A binder for this site on the MoaF-related domain-containing protein from uncultured Porphyromonas sp. faces a mixed chemical problem. It has to satisfy the backbone hydrogen-bonding groups of an exposed strand and cover greasy side chains, while fitting among both acidic and basic neighbours. All structures and outcomes here come from a predictive model, and no binding has been measured.

Target sequence: MQASDTTLVGKRLYLSFEGNTSVVEYLSHQQLYWFSKDSIHGEKEGRDTYNALHIEPHVFFVNWVERDGTTVSQILDLRERTCQAFITSNVYSVKKNARVTATLCGKITHIEDSVHLLFE

Starting design, an 89-residue minibinder: DLMYRIADAVAEAVSEFRRDYRDRGYSIAAFREFADDLAADLSERFGVSASVVSVVEDPDGRVTAYFYIETSDGRSFSITVDLRMRVAQ

Predicted starting complex, target first:
Amino acid sequence: MQASDTTLVGKRLYLSFEGNTSVVEYLSHQQLYWFSKDSIHGEKEGRDTYNALHIEPHVFFVNWVERDGTTVSQILDLRERTCQAFITSNVYSVKKNARVTATLCGKITHIEDSVHLLFE
Amino acid sequence: DLMYRIADAVAEAVSEFRRDYRDRGYSIAAFREFADDLAADLSERFGVSASVVSVVEDPDGRVTAYFYIETSDGRSFSITVDLRMRVAQ
């Protein structure tokens, strides 16, 4: 199987932000796995359908919606090893229509090759 | 191309496992035990450190198992196994 510089599929990215570390693995063109460790909220993980745009040879925009309604958008630069993340979520201590947004700037600390074996 | 050799070995083992339990189903614990045994076998056969990182089950019956492999020269990679199967109690 050939690895391709023009796709996220088959890559597992390790991300570091202030107060948060996470892992995102691109299982296919439609599904990713994520794990997040936050100093406040602890560990979370999931699998979700994502959208991706290939902006430049080493730059991707990705977006997914988590089961709790949290949205994650990221600009990934695989050459400069940066990640800019835009997150929206509900705040439990306010009315249910309140949304909080955050922007985070972080690093891609490691990129790992991954072979995805699909059994139907 | 050690990564692909190991991936081929995983694919063969999982195919055999699926044939043995086709359509009958089995517990997540049994699948995890198989995966742990496979990681040990891979470690011995290829001289690597292989382990099962996680086994995740979807509501629709898909199971994803994540193997992490570290080679003796310090390289690492992962192999993800994604199965559509019935899981029994």

The binder's third strand pairs with the target's backbone from Asp113 to Phe119, and its first helix lies over the target's Val115, Leu117 and Phe119. Each mutant is made from and compared with the parent, the best design up to that point. Replacements are always in the binder.

## Mutant 1: positions 4 and 84

With aspartate in place of Tyr4 and lysine in place of Arg84, computed binding is essentially unchanged. Helix residue 4 gives up its packing on the target's Val115. In the third strand, Arg84 only grazes the target's Phe119, whereas Lys84 forms a backbone hydrogen bond with it and rests against Glu120. Loss and gain may cancel, or both may be minor. Neither replacement is kept.

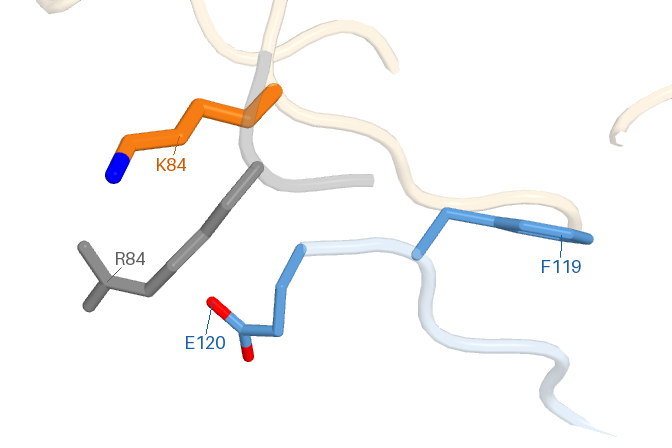
Lysine in place of Arg84 near Phe119 and Glu120, with the old side chain gray, the new one orange and target residues blue. Throughout, dashed lines are the polar contacts of just the one model drawn; the text goes by what most predictions agree on, which may be fewer bonds.

## Mutant 2: positions 76 and 77

Glutamate in place of Ser76, with tyrosine in place of Phe77, scores below the parent. In the parent's third strand, Ser76 brushes the target's His110 and Glu112, and Phe77 lies against its Asp113. The mutant cannot be placed reliably. A new carboxylate may be repelled by this acidic patch, but the tyrosine could also be responsible.

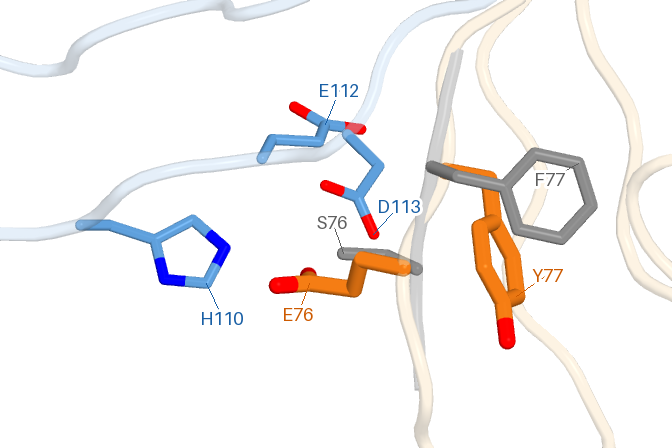
Glutamate in place of Ser76 and tyrosine in place of Phe77, laid onto the parent's pose beside His110, Glu112 and Asp113.

## Mutant 3: position 56

Threonine in place of Val56 comes out ahead in the prediction. This first-strand valine has no consistent target contact, and threonine just reaches the target's Glu45. A hydroxyl may suit that charged neighbour better than a methyl does, though so light a contact explains little. Thr56 is carried forward.

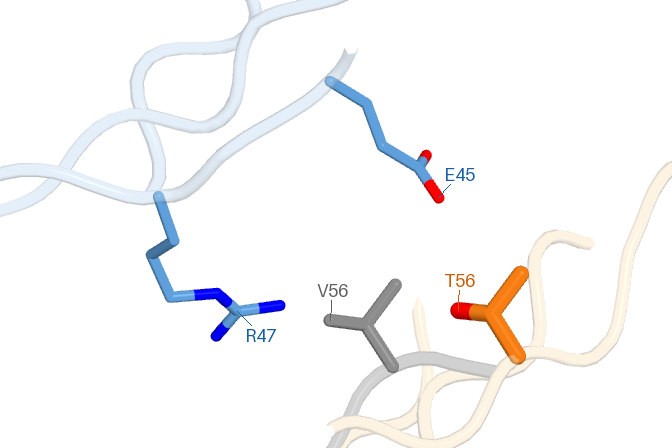
Threonine in place of Val56, near the target's Glu45 and Arg47.

## Mutant 4: positions 14 and 15

Tyrosine in place of Val14 and leucine in place of Ser15 send computed binding sharply down. In the parent's helix, Val14 packs against the target's Phe119 and Ser15 skims it. No dependable pose emerges for the mutant. Enlarging both residues may crowd the ring.

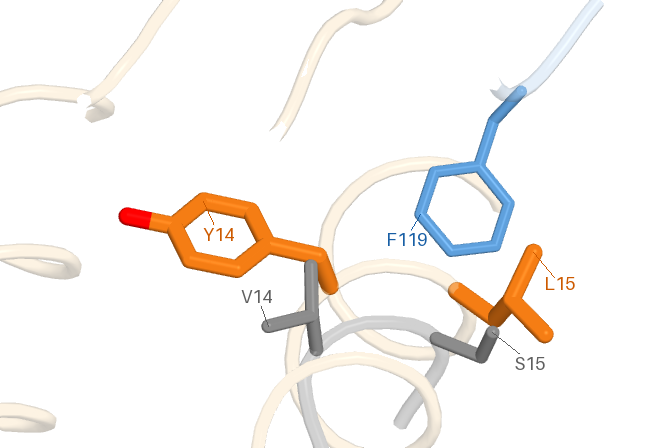
Tyrosine in place of Val14 and leucine in place of Ser15, beside the target's Phe119.

## Mutant 5: positions 77 and 82

The mutant with tyrosine in place of Phe77 and alanine in place of Asp82 is far inferior by the score. The parent's Asp82, in the pairing strand, forms a salt bridge with the target's Arg47, hydrogen-bonds to His116 and packs on His116 and Leu118. Alanine cannot supply those polar bonds, and the pose becomes uncertain. Tyr77, which alters the ring beside the target's Asp113, also appears in mutant 2, so it may contribute.

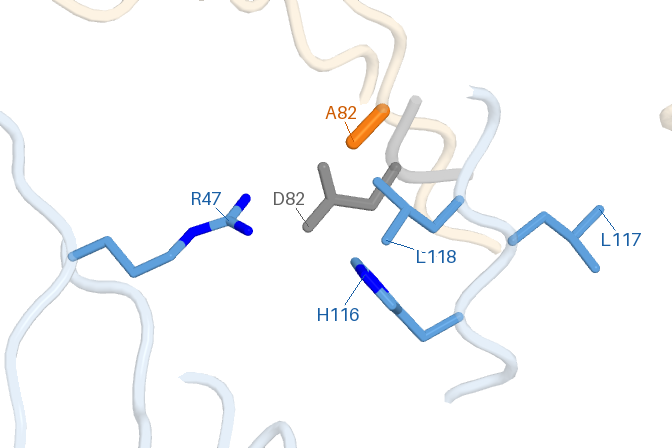
Alanine in place of Asp82, with the target's Arg47, His116 and Leu118.

## Mutant 6: position 82

Glutamine in place of Asp82 comes out behind in the prediction. The neutral amide retains the hydrogen bond to the target's His116, and the backbone pairing holds, but the Arg47 salt bridge and Leu118 packing disappear. In this parent those losses seem to outweigh a new hydrogen bond from the binder's Ser78 to the target's Glu112.

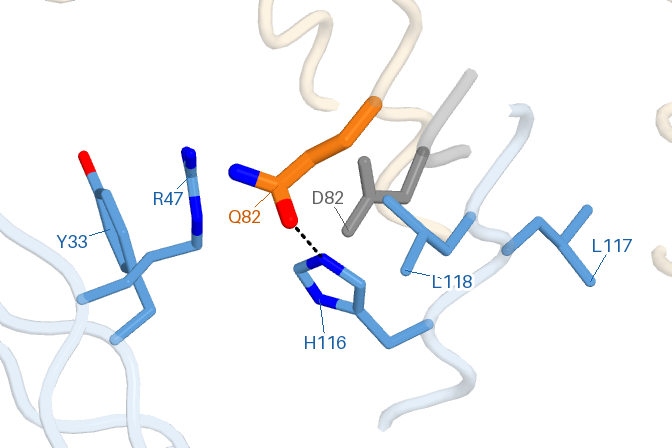
Glutamine in place of Asp82, near the target's Arg47, His116 and Leu118.

## Mutant 7: positions 18 and 80

Computed binding goes down with leucine in place of Arg18 and aspartate in place of Thr80. In the helix, leucine still covers the target's Phe119 but cannot make arginine's hydrogen bond to the Glu120 backbone. In the strand, Asp80 gains a salt bridge to the target's Arg12, yet sets a negative charge beside Glu25, formerly threonine's hydrogen-bond partner. The binder's Tyr4 also leaves the target's Val115. Either replacement could account for the decline.

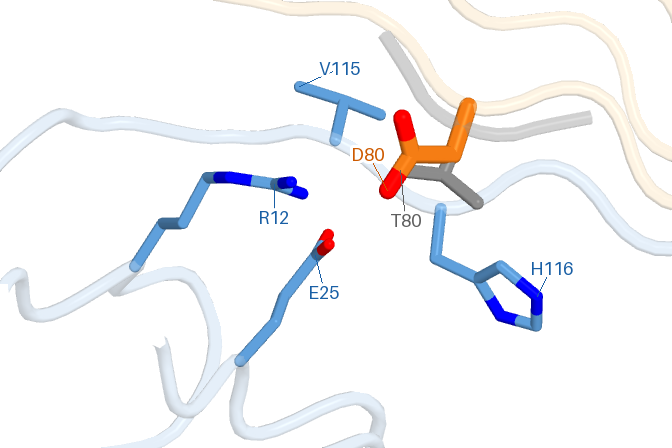
Aspartate in place of Thr80, with the target's Arg12 and Glu25.

## Mutant 8: position 78

Threonine in place of Ser78 is inferior by the score. The serine's backbone pairs with the target's Asp113 and Val115, while the mutant has no trustworthy pose. Threonine usually suits strands, so its extra methyl may fit poorly in this particular spot.

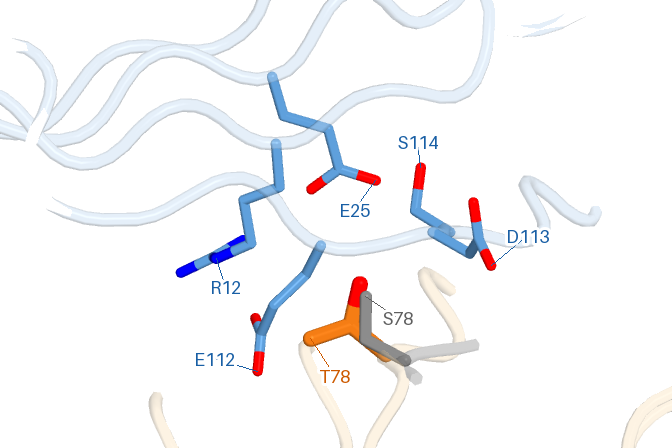
Threonine in place of Ser78, near the target's Glu112, Asp113 and Ser114.

## Mutant 9: position 66

With threonine in place of Tyr66, the design scores below the parent. From the second strand, tyrosine packs on the target's Arg12 and hydrogen-bonds to Tyr14 and Glu112. Threonine makes only glancing contact with the target's Arg12 and Glu25. Its hydroxyl apparently lacks the reach that the ring provides.

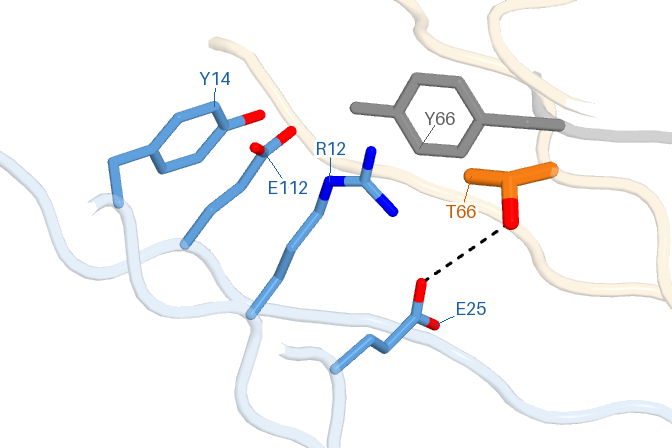
Threonine in place of Tyr66, facing the target's Arg12, Tyr14, Glu25 and Glu112.

## Mutant 10: positions 78 and 82

Threonine in place of Ser78, combined with glutamate in place of Asp82, comes out behind in the prediction. Both sit in the pairing strand, and the complex is too uncertain to show whether the longer acid keeps the salt bridge to the target's Arg47. Since Thr78 is unfavourable alone, this says little about glutamate.

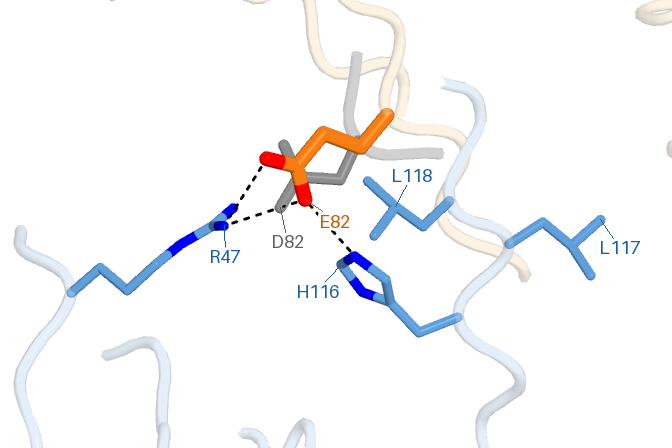
Glutamate in place of Asp82, near the target's Arg47, His116 and Leu118.

## Mutant 11: positions 77 and 83

Leucine in place of Phe77 and phenylalanine in place of Leu83 score far below the parent. The original residues pack near opposite ends of the paired stretch, on the target's Asp113 and Phe119 respectively. The mutant finds no convincing pose. Losing a flat ring at one end or adding bulk at the other may disturb the fit.

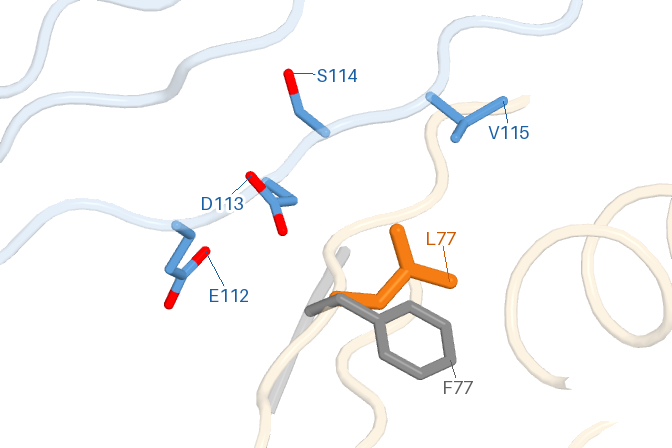
Leucine in place of Phe77, beside the target's Glu112 to Val115.

## Mutant 12: positions 78 and 79

With histidine in place of Ser78 and phenylalanine in place of Ile79, computed binding drops steeply. In the parent, Ser78 pairs with the target's backbone and Ile79 packs on its Leu117. The mutant's placement is unresolved, but adjacent rings would add bulk to both faces of the strand and could obstruct pairing.

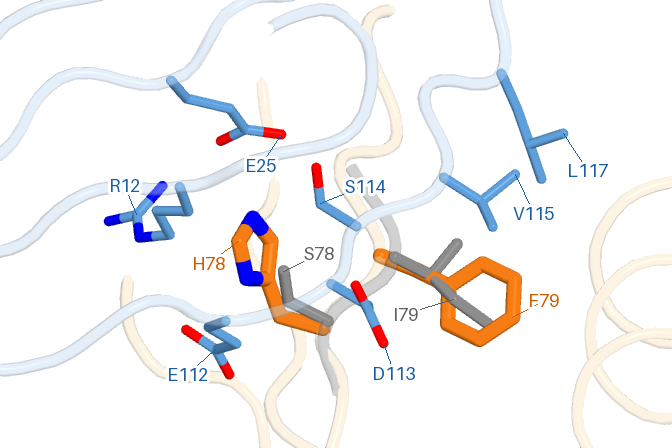
Histidine in place of Ser78 and phenylalanine in place of Ile79, laid onto the parent's pose near Glu112, Ser114 and Leu117.

## Mutant 13: position 11

Phenylalanine in place of Ala11 scores level with the parent. The helix alanine lies at the fringe of the target's Leu117 and Phe119, and the new ring packs on Phe119. The added contact brings no predicted benefit, perhaps because other binder residues already cover that side chain. Ala11 stays.

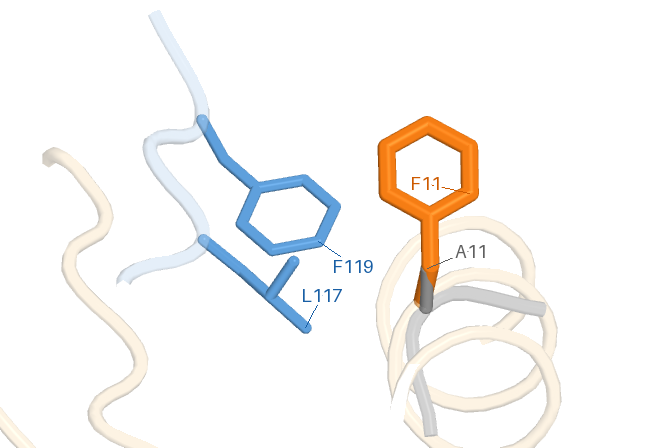
Phenylalanine in place of Ala11, beside the target's Leu117 and Phe119.

## Mutant 14: positions 64 and 79

Leucine in place of Thr64, together with valine in place of Ile79, is far superior by the score. Second-strand position 64 trades a hydrogen bond to the target's Arg47 for packing on Leu27 and Tyr33, nonpolar surfaces well suited to leucine. The smaller Val79 still meets the target's Leu117.

Elsewhere, the binder's Ala11, Thr56 and Pro59 settle against the target's Leu117, Glu45 and Arg67 respectively, while Thr80 stops packing on the target's His116. This suggests a closer overall fit, to which either replacement may contribute. Both are carried forward.

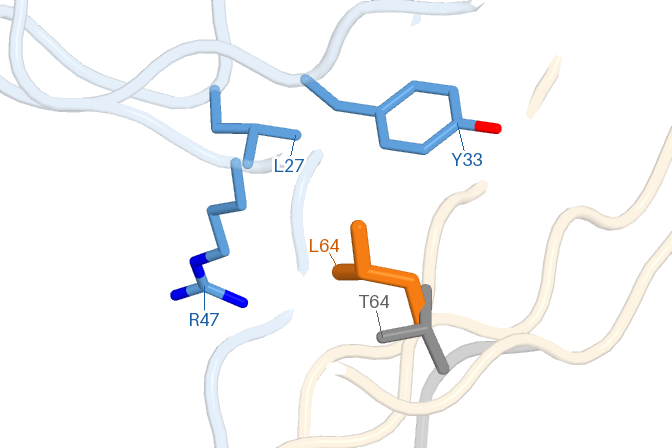
Leucine in place of Thr64, with the target's Leu27, Tyr33 and Arg47.

## Mutant 15: positions 78 and 81

Threonine in place of Ser78 and isoleucine in place of Val81 come out far behind in the prediction. Local contacts do not explain this: Thr78 keeps the backbone pairing and the hydrogen bond to the target's Ser114, and Ile81 still packs on Phe119.

Farther away, the binder's Tyr66 loses its hydrogen bonds to the target's Tyr14 and Glu112, and Ala11 parts from the target's Leu117. The binder's Asp58 gains a salt bridge to the target's Arg47, and Thr80 regains packing on His116. The extra bulk may shift the interface unfavourably.

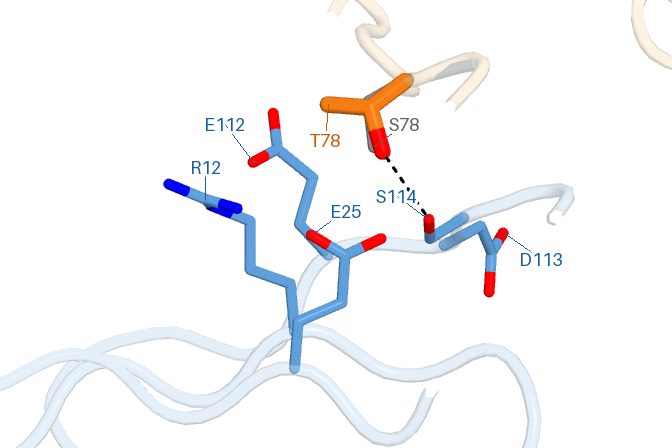
Threonine in place of Ser78, with the target's Arg12, Glu25, Glu112 and Ser114.

## Mutant 16: positions 62 and 82

Computed binding goes up with isoleucine in place of Arg62 and glutamine in place of Asp82. Second-strand Arg62 holds a positive charge beside the target's Arg47. Isoleucine keeps the packing without that repulsion, though it forfeits a hydrogen bond to the target's Phe119 backbone. Gln82 gives up the Arg47 salt bridge but retains the His116 and Leu118 contacts.

The binder's Asp58 and Asp60 now form salt bridges with the target's Arg47, and Ser78 bonds to its Glu112. Lost are the contacts of the binder's Leu64, Thr80 and Leu83 with the target's Leu27, Ser114 and Phe119 respectively. Glutamine alone is unfavourable in an earlier parent, so relief of repulsion is a plausible cause, but Ile62 is never tested separately. Both replacements are kept.

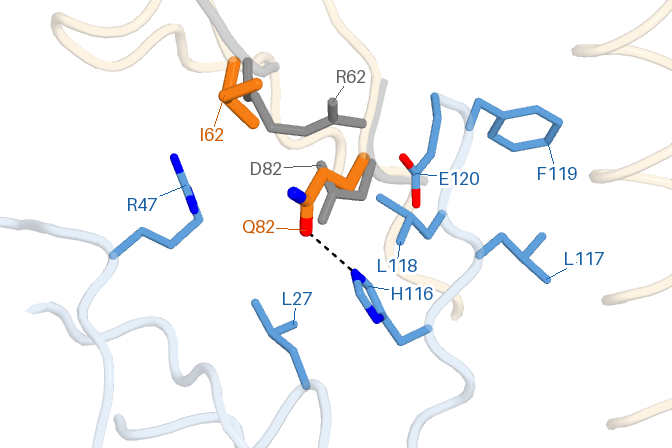
Isoleucine in place of Arg62 and glutamine in place of Asp82, around the target's Arg47, His116, Leu118 and Phe119.

## The resulting design

Mutant 16 is the best overall, carrying Thr56, Ile62, Leu64, Val79 and Gln82. It scores far above the starting design, and its interface is predicted with confidence.

Final sequence: DLMYRIADAVAEAVSEFRRDYRDRGYSIAAFREFADDLAADLSERFGVSASVVSVTEDPDGIVLAYFYIETSDGRSFSVTVQLRMRVAQ

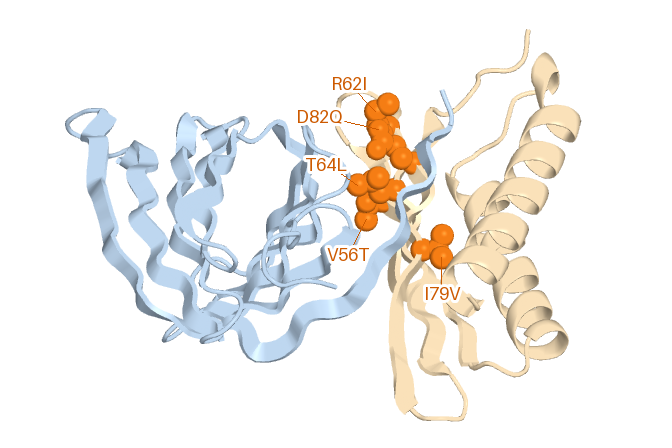
The final complex, with the target pale blue, the binder pale orange and side chains that differ from the start as orange spheres.

## What this target wants

The predictions favor backbone pairing through binder positions 78, 80 and 82. Serine suits 78, and a neutral hydroxyl at 80 can bond to the target's Glu25. Position 82 appears to need a polar partner for the target's His116: aspartate, or glutamine in a design where other acids engage Arg47.

Compact nonpolar residues at binder positions 7, 10, 11, 14, 79 and 81 cover the target's Val115, Leu117 and Phe119. On the adjoining strands, the predictions favor threonine at 56, a long hydrogen-bonding tyrosine at 66, and leucine at 64 in combination with Val79. Around the target's Arg47, the best design has acids at 58 and 60 and an uncharged residue at 62.

The modelled results argue against enlarging Ser78, since every such mutant scores below its parent. Less certainly, because the evidence comes from paired replacements, they discourage changing Phe77, adding bulk at 14, 15, 79, 81 or 83, and placing like charges beside the target's Glu25, Arg47 or Glu112.